The target is an acylphosphatase, a small enzyme that hydrolyzes acyl phosphates, from a fungus of the Phanerochaetaceae. The site is a largely helical surface that mixes nonpolar and charged side chains, and the binder is a nanobody.

Target sequence: MALKSIEFSVSGLVQGVGYRYFVKGVARAEGLVGWVKNDPAGHVIGMAQGDGTAVETLKRELSIGPQHAKVTKVEVKSETSIDRLQFSSFNITY

Starting nanobody: QVQLQESGGGLVQPGGSLRLSCTASESLSNIYVMGWYRQISGKERELVARIRGRDGGTDYSDSVKGRFTITRDNTKNTVYLQMNSLKRGDTAVYYCNAYAFIGGRFYEIWGQGTQVTVSS

Computed backbone of the complex, before any changes:
């Protein structure tokens, strides 16, 4: 599957519930690179890049989240094909 | 600590079958994904098959699709790899691998590996 890049924003009860650690763990397990952070509006936002199948798996996991999260919306702000990964790992940023 | 116990490797002729087992020391409900990678001599470790704990979704490498099947038994905390129509190119050390989400942290765990040899 070709390499894909997505930008995403997750709304709901998603800050302070371990959501970013969940995203980092899923991303690393799926071989994705990129970043995730909390934004001032209370969303969790990020970018993930990798195999298209792995990106689709992350999208599904974003809609569920860890046990204490309550996800109300997952917005994929962009989704593009890319030739090369633009990050070396997946990290939580601040 | 989550531990993985592998079994089922061995010597088999081309066209034969083997079944690998991997048992986790934790409930599979705490396992995000579990399965096998293999290391063919002189190559990097590569995905063979894995199965997700949440929905049973599977990933297979293209080289094994249609020949290998991964399944799970939640009551025994075990995943199985049924390997059919084995070829000489399937000769490798097969490593059980899991990602577990416990106490708010992800852990990657590897088994010790089991040798599968396909030879006439």
């Amino acid at each position: 599957m070709a390499l894909k890049s997505i930008e995403f924003s997750v709304s709901g009860l998603v800050q302070g519930v371990g959501y970013r650690y969940f995203v980092k763990g899923v991303a690393r397990a799926e071989g994705l690179v990129g970043w995730v952070k909390n934004d001032p509006a209370g969303h969790v936002i990020g970018m993930a890049q990798g195999d298209g199948t792995a990106v689709e798996t992350l999208k599904r996991e974003l809609s569920i989240g860890p046990q204490h999260a309550k996800v109300t919306k997952v917005e994929v702000k962009s989704e593009t094909s890319i030739d090369r990964l633009q990050f070396s790992s997946f990290n939580i940023t601040y | 600590q989550v531990q993985l116990q592998e079994s089922g490797g061995g010597l088999v002729q081309p066209g034969g079958s083997l079944r690998l087992s991997c048992t986790a020391s934790e409930s599979l409900s705490n396992i995000y994904v579990m399965g096998w990678y293999r290391q063919i001599s002189g190559k990097e470790r590569e995905l063979v098959a894995r199965i997700r704990g949440r929905d049973g979704g599977t990933d297979y490498s293209d080289s094994v699709k249609g020949r290998f099947t991964i399944t799970r038994d939640n009551t025994k905390n075990t995943v199985y790899l049924q390997m059919n129509s084995l070829k000489r190119g399937d000769t490798a050390v097969y490593y059980c691998n899991a990602y577990a989400f416990i106490g708010g942290r992800f852990y990657e765990i590897w088994g010790q590996g089991t040798q599968v040899t396909v030879s006439s």

Residues are numbered sequentially along each chain, not by an antibody scheme. One helical stretch of the site carries Y21, F22, K24, G25, V26, R28, A29 and E30, and another carries T57, R60, E61 and I64. All structures and outcomes here are computed, and none has been checked by experiment. Each design is made from the best so far, called the reference, and compared with it.

## Design 1: Y32->A

Y32->A ranks far worse than the starting nanobody. In the reference, this CDR1 tyrosine lies against the target's V26, A29, E30 and E61 and hydrogen-bonds to E30. The variant has no reliable modeled placement, which suggests that a methyl group cannot replace a ring spanning both helices.

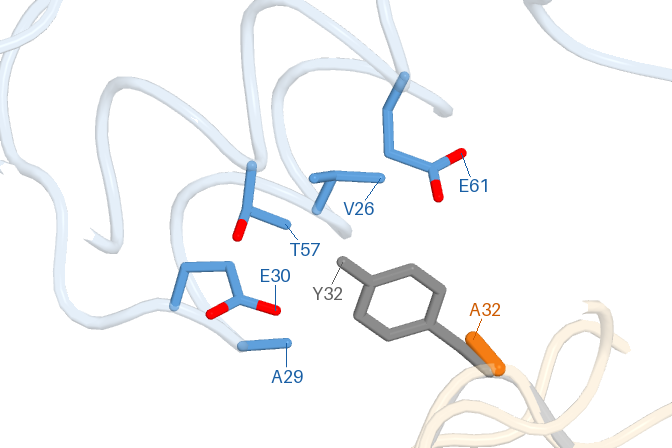
Y32->A overlaid on the reference pose near V26, A29, E30 and E61, with the old side chain gray, the new one orange and target residues blue. Each close-up shows one of several predicted models, with close polar atoms joined by dashes; some don't hold up in repeat predictions, and the text doesn't count them.

## Design 2: Y32->Q

With Y32->Q, predicted affinity falls sharply, and the binding geometry is uncertain. Glutamine can donate a hydrogen bond, but it probably lacks the broad, rigid face that tyrosine presents to the target's V26 and A29.

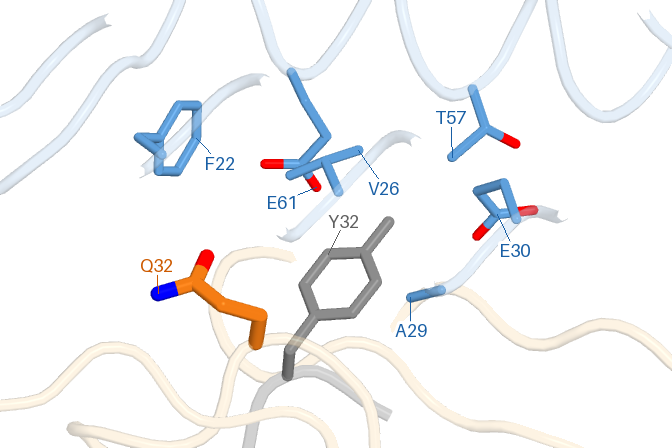
Y32->Q beside the target's V26, A29, E30 and E61.

## Design 3: Y32->R/Y99->P

Y32->R/Y99->P comes out behind in the prediction. The nanobody docks differently: R32 forms a salt bridge with the target's E30 but loses the tyrosine's other contacts, while CDR3 position 99 moves from the target's A29 to R28. The new charge pair apparently does not make up for the combined changes.

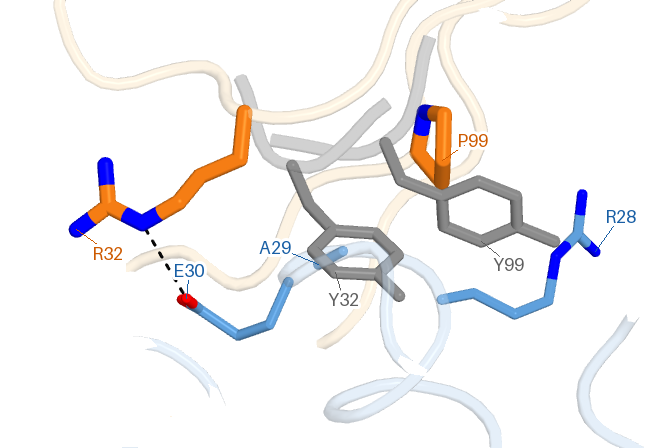
Y32->R/Y99->P near the target's R28, A29 and E30, with the old binder overlaid on the new pose.

## Design 4: F106->A

F106->A ranks about level with the reference, which is retained. The CDR3 phenylalanine covers the target's F22, G25 and V26, whereas alanine reaches only G25. The binder's F101 now also meets G25, perhaps compensating, while its R54 stops packing against the target's E61. A ring at 106 appears dispensable.

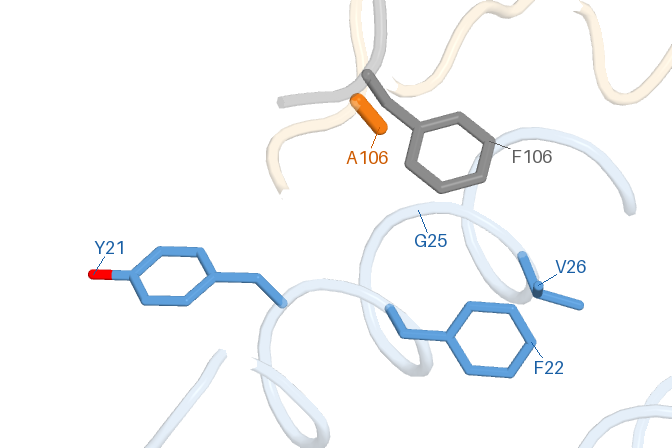
F106->A beside the target's Y21, F22, G25 and V26.

## Design 5: R52->W/R54->Y

R52->W/R54->Y is strongly disfavored by the calculation. In the reference, CDR2's R52 pairs with the target's E30, and R54 pairs with E61 while leaning on I64. Aromatic side chains cannot form these salt bridges, and their bulk may also contribute to the lack of a dependable pose.

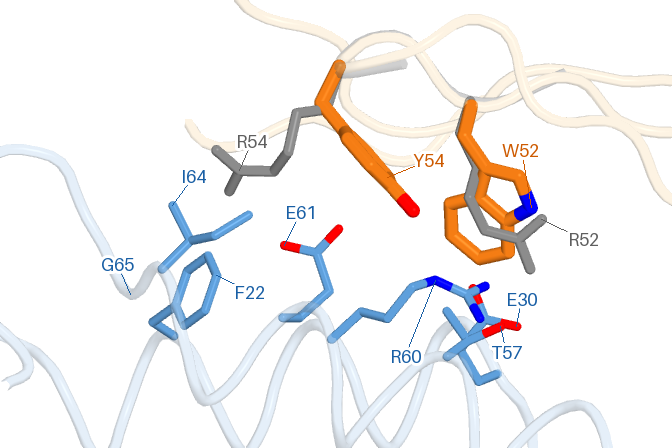
R52->W/R54->Y overlaid on the reference pose near the target's E30, E61 and I64.

## Design 6: Y32->N/F101->Y

Y32->N/F101->Y ranks much lower, with no trustworthy docking. Asparagine removes the ring at 32, and tyrosine adds a hydroxyl to the CDR3 ring that rests on the target's F22 and P66. Given the earlier single swaps, the change at 32 could be explanation enough, so Y101 cannot be judged.

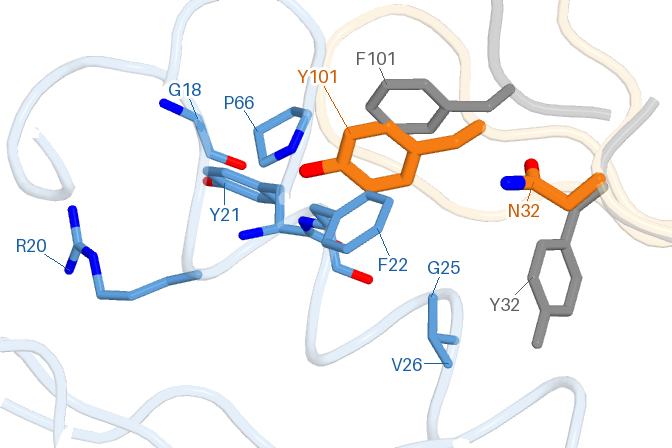
Y32->N/F101->Y overlaid on the reference pose near the target's Y21, F22, V26 and P66.

## Design 7: F106->W

Predicted affinity rises with F106->W, and this design becomes the reference. Tryptophan keeps the contacts with the target's F22, G25 and V26, extends to Y21 and hydrogen-bonds to its backbone. The binder's F101 also reaches Y21. The gain plausibly comes from the indole's wider face and its NH donor, which phenylalanine lacks.

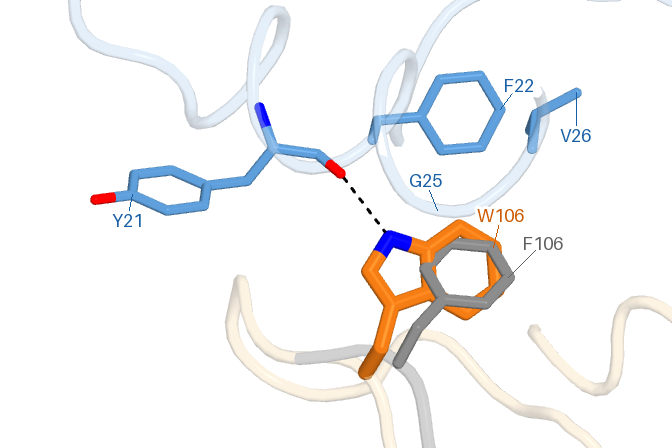
F106->W against the target's Y21, F22, G25 and V26.

## Design 8: F101->N

F101->N ranks worse. Phenylalanine sits against the target's Y21, F22 and P66, but asparagine makes no lasting contact. The binder's W106 also loses the target's F22, although R52 gains a contact with T57. A small polar amide seems poorly suited to this patch of rings.

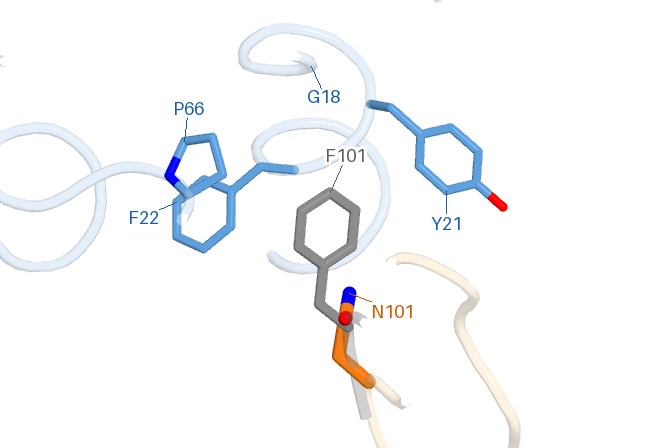
F101->N near the target's Y21, F22 and P66.

## Design 9: R54->I/D55->E/D59->S/F101->M

R54->I/D55->E/D59->S/F101->M comes out far behind in the prediction, and its placement is unresolved. The swaps remove the charge that pairs with the target's E61, lengthen an acid that pairs with R60, and replace the ring at 101. Removing D59 should ease repulsion near the target's E30, but any such benefit is hidden.

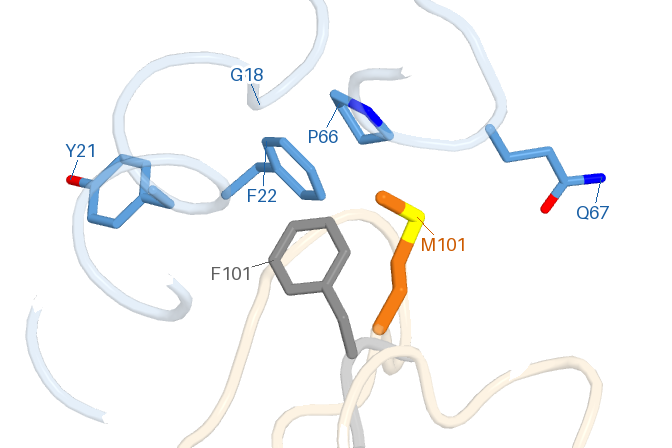
F101->M near the target's Y21, F22 and P66.

## Design 10: R105->D/W106->I

R105->D/W106->I is favored by the calculation and becomes the reference. R105 has no persistent partner, whereas aspartate forms a salt bridge with the target's K24 and packs against Y21. Isoleucine gives up the tryptophan's hydrogen bond and contacts only G25. The binder's F101 shifts from Y21 and P66 to G25, and its D55 loses the pairing with R60. The new salt bridge may outweigh these losses, though neither swap is tested alone.

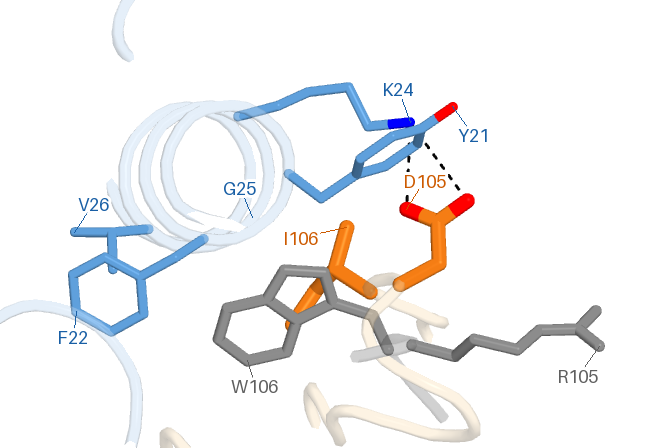
R105->D/W106->I beside the target's Y21, K24 and G25.

## Design 11: Y32->W/V33->F

Y32->W/V33->F ranks far lower and yields no convincing pose. Both swaps enlarge CDR1 where Y32 already lies against the target and V33 grazes its A29. Crowding is a possible cause, as is the loss of the tyrosine's hydrogen bond to E30.

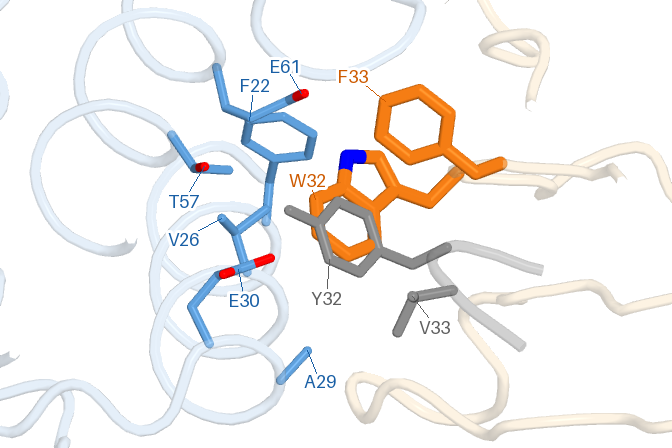
Y32->W/V33->F near the target's V26, A29, E30 and E61.

## Design 12: V33->I/G57->S/Y99->W/G104->L

V33->I/G57->S/Y99->W/G104->L comes out ahead in the prediction, and all its swaps carry forward. W99 covers the target's R28 as well as A29. L104 packs against Y21, which glycine only brushes and which the binder's D105 now leaves. I33 lightly touches the target's A29 and E30, and S57 just reaches R60. Broader packing at 99 and 104 is a reasonable explanation, but the credit cannot be divided.

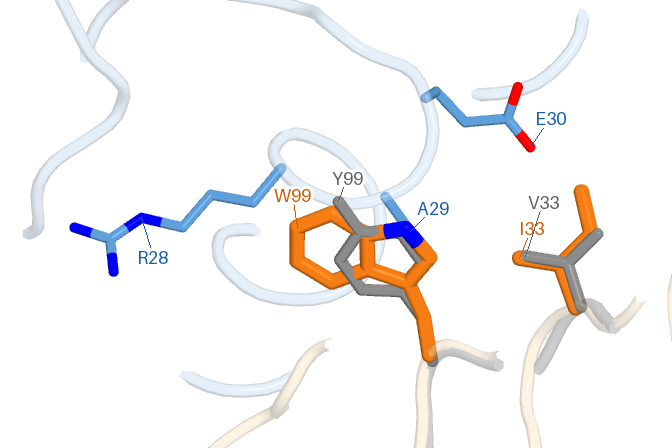
V33->I and Y99->W beside the target's R28, A29 and E30.

## Design 13: Y32->W/F101->I

Under Y32->W/F101->I, predicted affinity falls steeply, and no clear binding mode emerges. Tryptophan again displaces the tyrosine that bonds to the target's E30, while isoleucine replaces the ring on F22 and G25. Both designs containing W32 fare badly, which casts suspicion on it, although each has another swap.

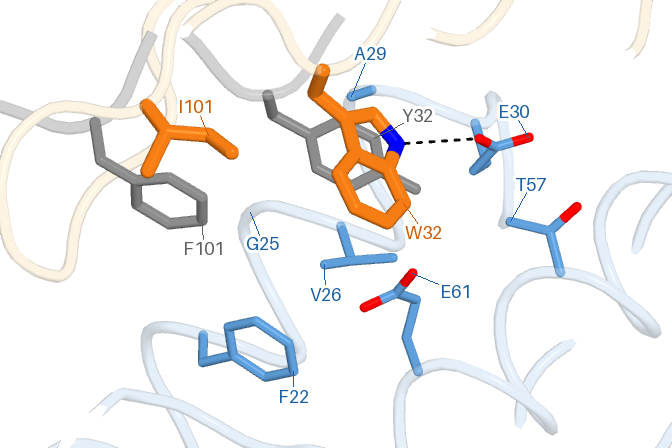
Y32->W/F101->I near the target's F22, G25, V26 and E30.

## Design 14: Y32->F

Y32->F is disfavored by the calculation. Phenylalanine keeps the packing on the target's V26, A29, E30 and E61 but cannot hydrogen-bond to E30. Elsewhere, the binder's D105 loses its salt bridge to K24, while R52 gains a hydrogen bond to the target's T57 and D55 pairs with R60. Since the swap removes only a hydroxyl, the ring appears to preserve the pose while the hydroxyl adds predicted affinity.

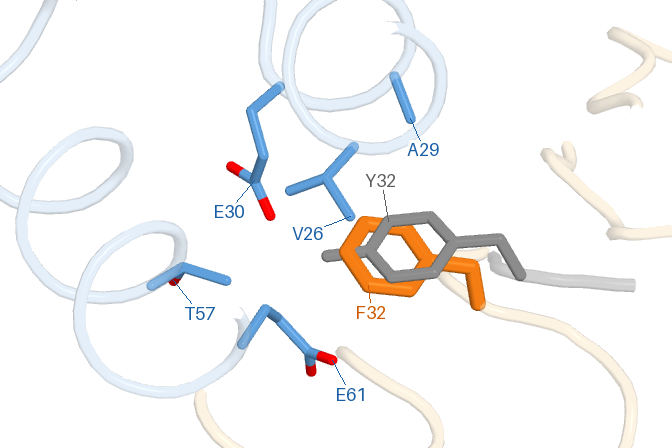
Y32->F against the target's V26, A29, E30 and E61.

## Design 15: I33->L/G53->I/D105->E/I106->M

I33->L/G53->I/D105->E/I106->M leaves predicted affinity essentially unchanged, so the reference stands. E105 keeps the salt bridge with the target's K24 and reaches Y21, and M106 adds V26 to its contact with G25. L33 only skims A29, and position 53 still has no steady partner. Losses may offset the gains: the binder's D55 approaches the like-charged E61, R54 stops packing on that glutamate, and F101 leaves G25.

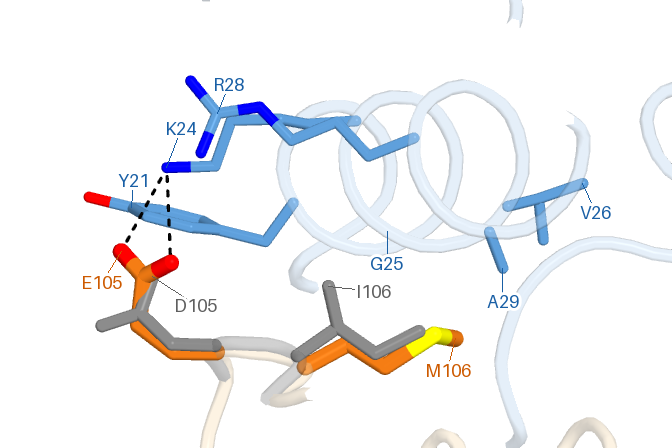
D105->E and I106->M beside the target's Y21, K24, G25 and V26.

## Design 16: R54->G/S57->D/L104->R/D105->T

R54->G/S57->D/L104->R/D105->T ranks much worse. G54 gives up the target's E61 and I64, and T105 gives up K24. R104 still rests on Y21, and D57 forms a salt bridge with the target's R60, but this apparently cannot replace the lost charge pairs and packing.

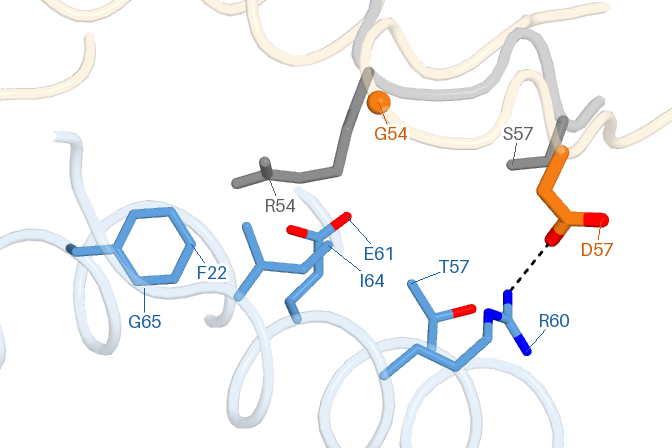
R54->G and S57->D near the target's R60, E61 and I64.

## Design 17: R50->K/R52->K

R50->K/R52->K ranks lower despite conserving charge. Both arginines form salt bridges with the target's E30, and R50 also hydrogen-bonds to the backbone of A29. K50 has no stable contact, and K52 merely grazes E30, T57 and E61. The binder's R54 also loses its packing on E61. Arginine's reach and flat array of hydrogen-bond donors probably matter here.

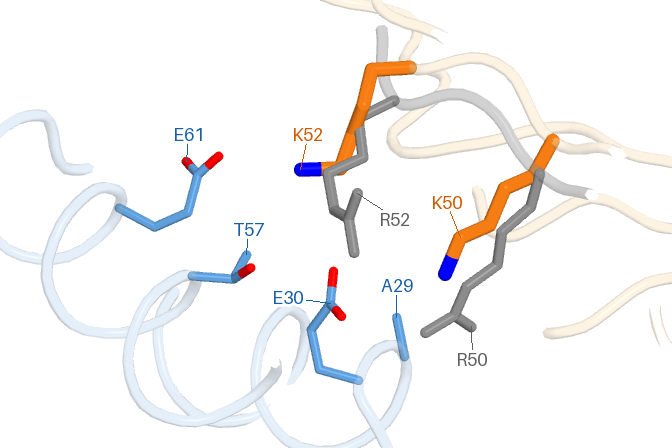
R50->K/R52->K near the target's A29, E30, T57 and E61.

## Design 18: R50->K/R52->L/R54->L/F101->L

With R50->K/R52->L/R54->L/F101->L, predicted affinity falls a long way, and the model cannot place the nanobody with confidence. The swaps remove the arginines paired with the target's E30 and E61, along with the ring on F22. Leucine offers nothing to a carboxylate, which fits the result without singling out one position.

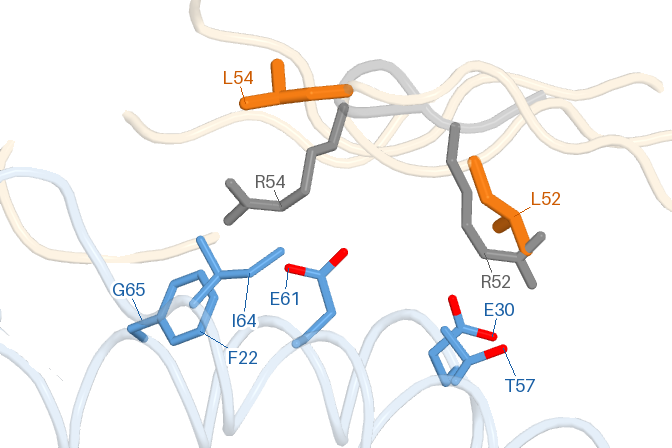
R52->L and R54->L overlaid on the reference pose near the target's E30, E61 and I64.

## What the target asks of a binder

The best overall is design 12, which differs from the start by V33->I/G57->S/Y99->W/G104->L/R105->D/F106->I. It ranks far higher than the starting nanobody, and its interface is modeled with confidence.

Final nanobody: QVQLQESGGGLVQPGGSLRLSCTASESLSNIYIMGWYRQISGKERELVARIRGRDGSTDYSDSVKGRFTITRDNTKNTVYLQMNSLKRGDTAVYYCNAWAFIGLDIYEIWGQGTQVTVSS

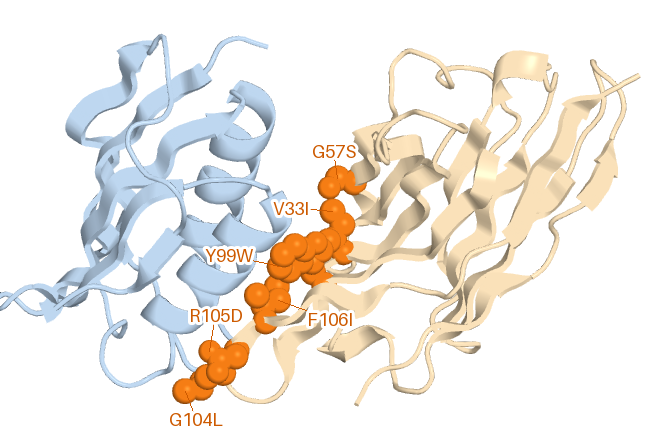
The final complex, with the target pale blue, the binder pale orange and the side chains that differ from the start as orange spheres.

The predictions favor a tyrosine at binder position 32, with its ring across both target helices and its hydroxyl bonded to E30. They favor arginines at 50, 52 and 54 to meet the target's E30 and E61, although these are only ever changed alongside other residues.

In CDR3, they favor phenylalanine at 101 against the target's F22 and an acid at 105 facing K24. Tryptophan at 99, over the target's R28 and A29, and leucine at 104, on Y21, have support as part of a group. Position 106, over the target's G25, accepts nonpolar side chains of many sizes, with tryptophan the only swap predicted to help on its own.

The calculations argue against replacing Y32, even with another aromatic, and against a small polar residue at 101. They also discourage trading the CDR2 arginines for lysines or uncharged residues, since this acidic surface appears to need suitable geometry as well as opposite charge.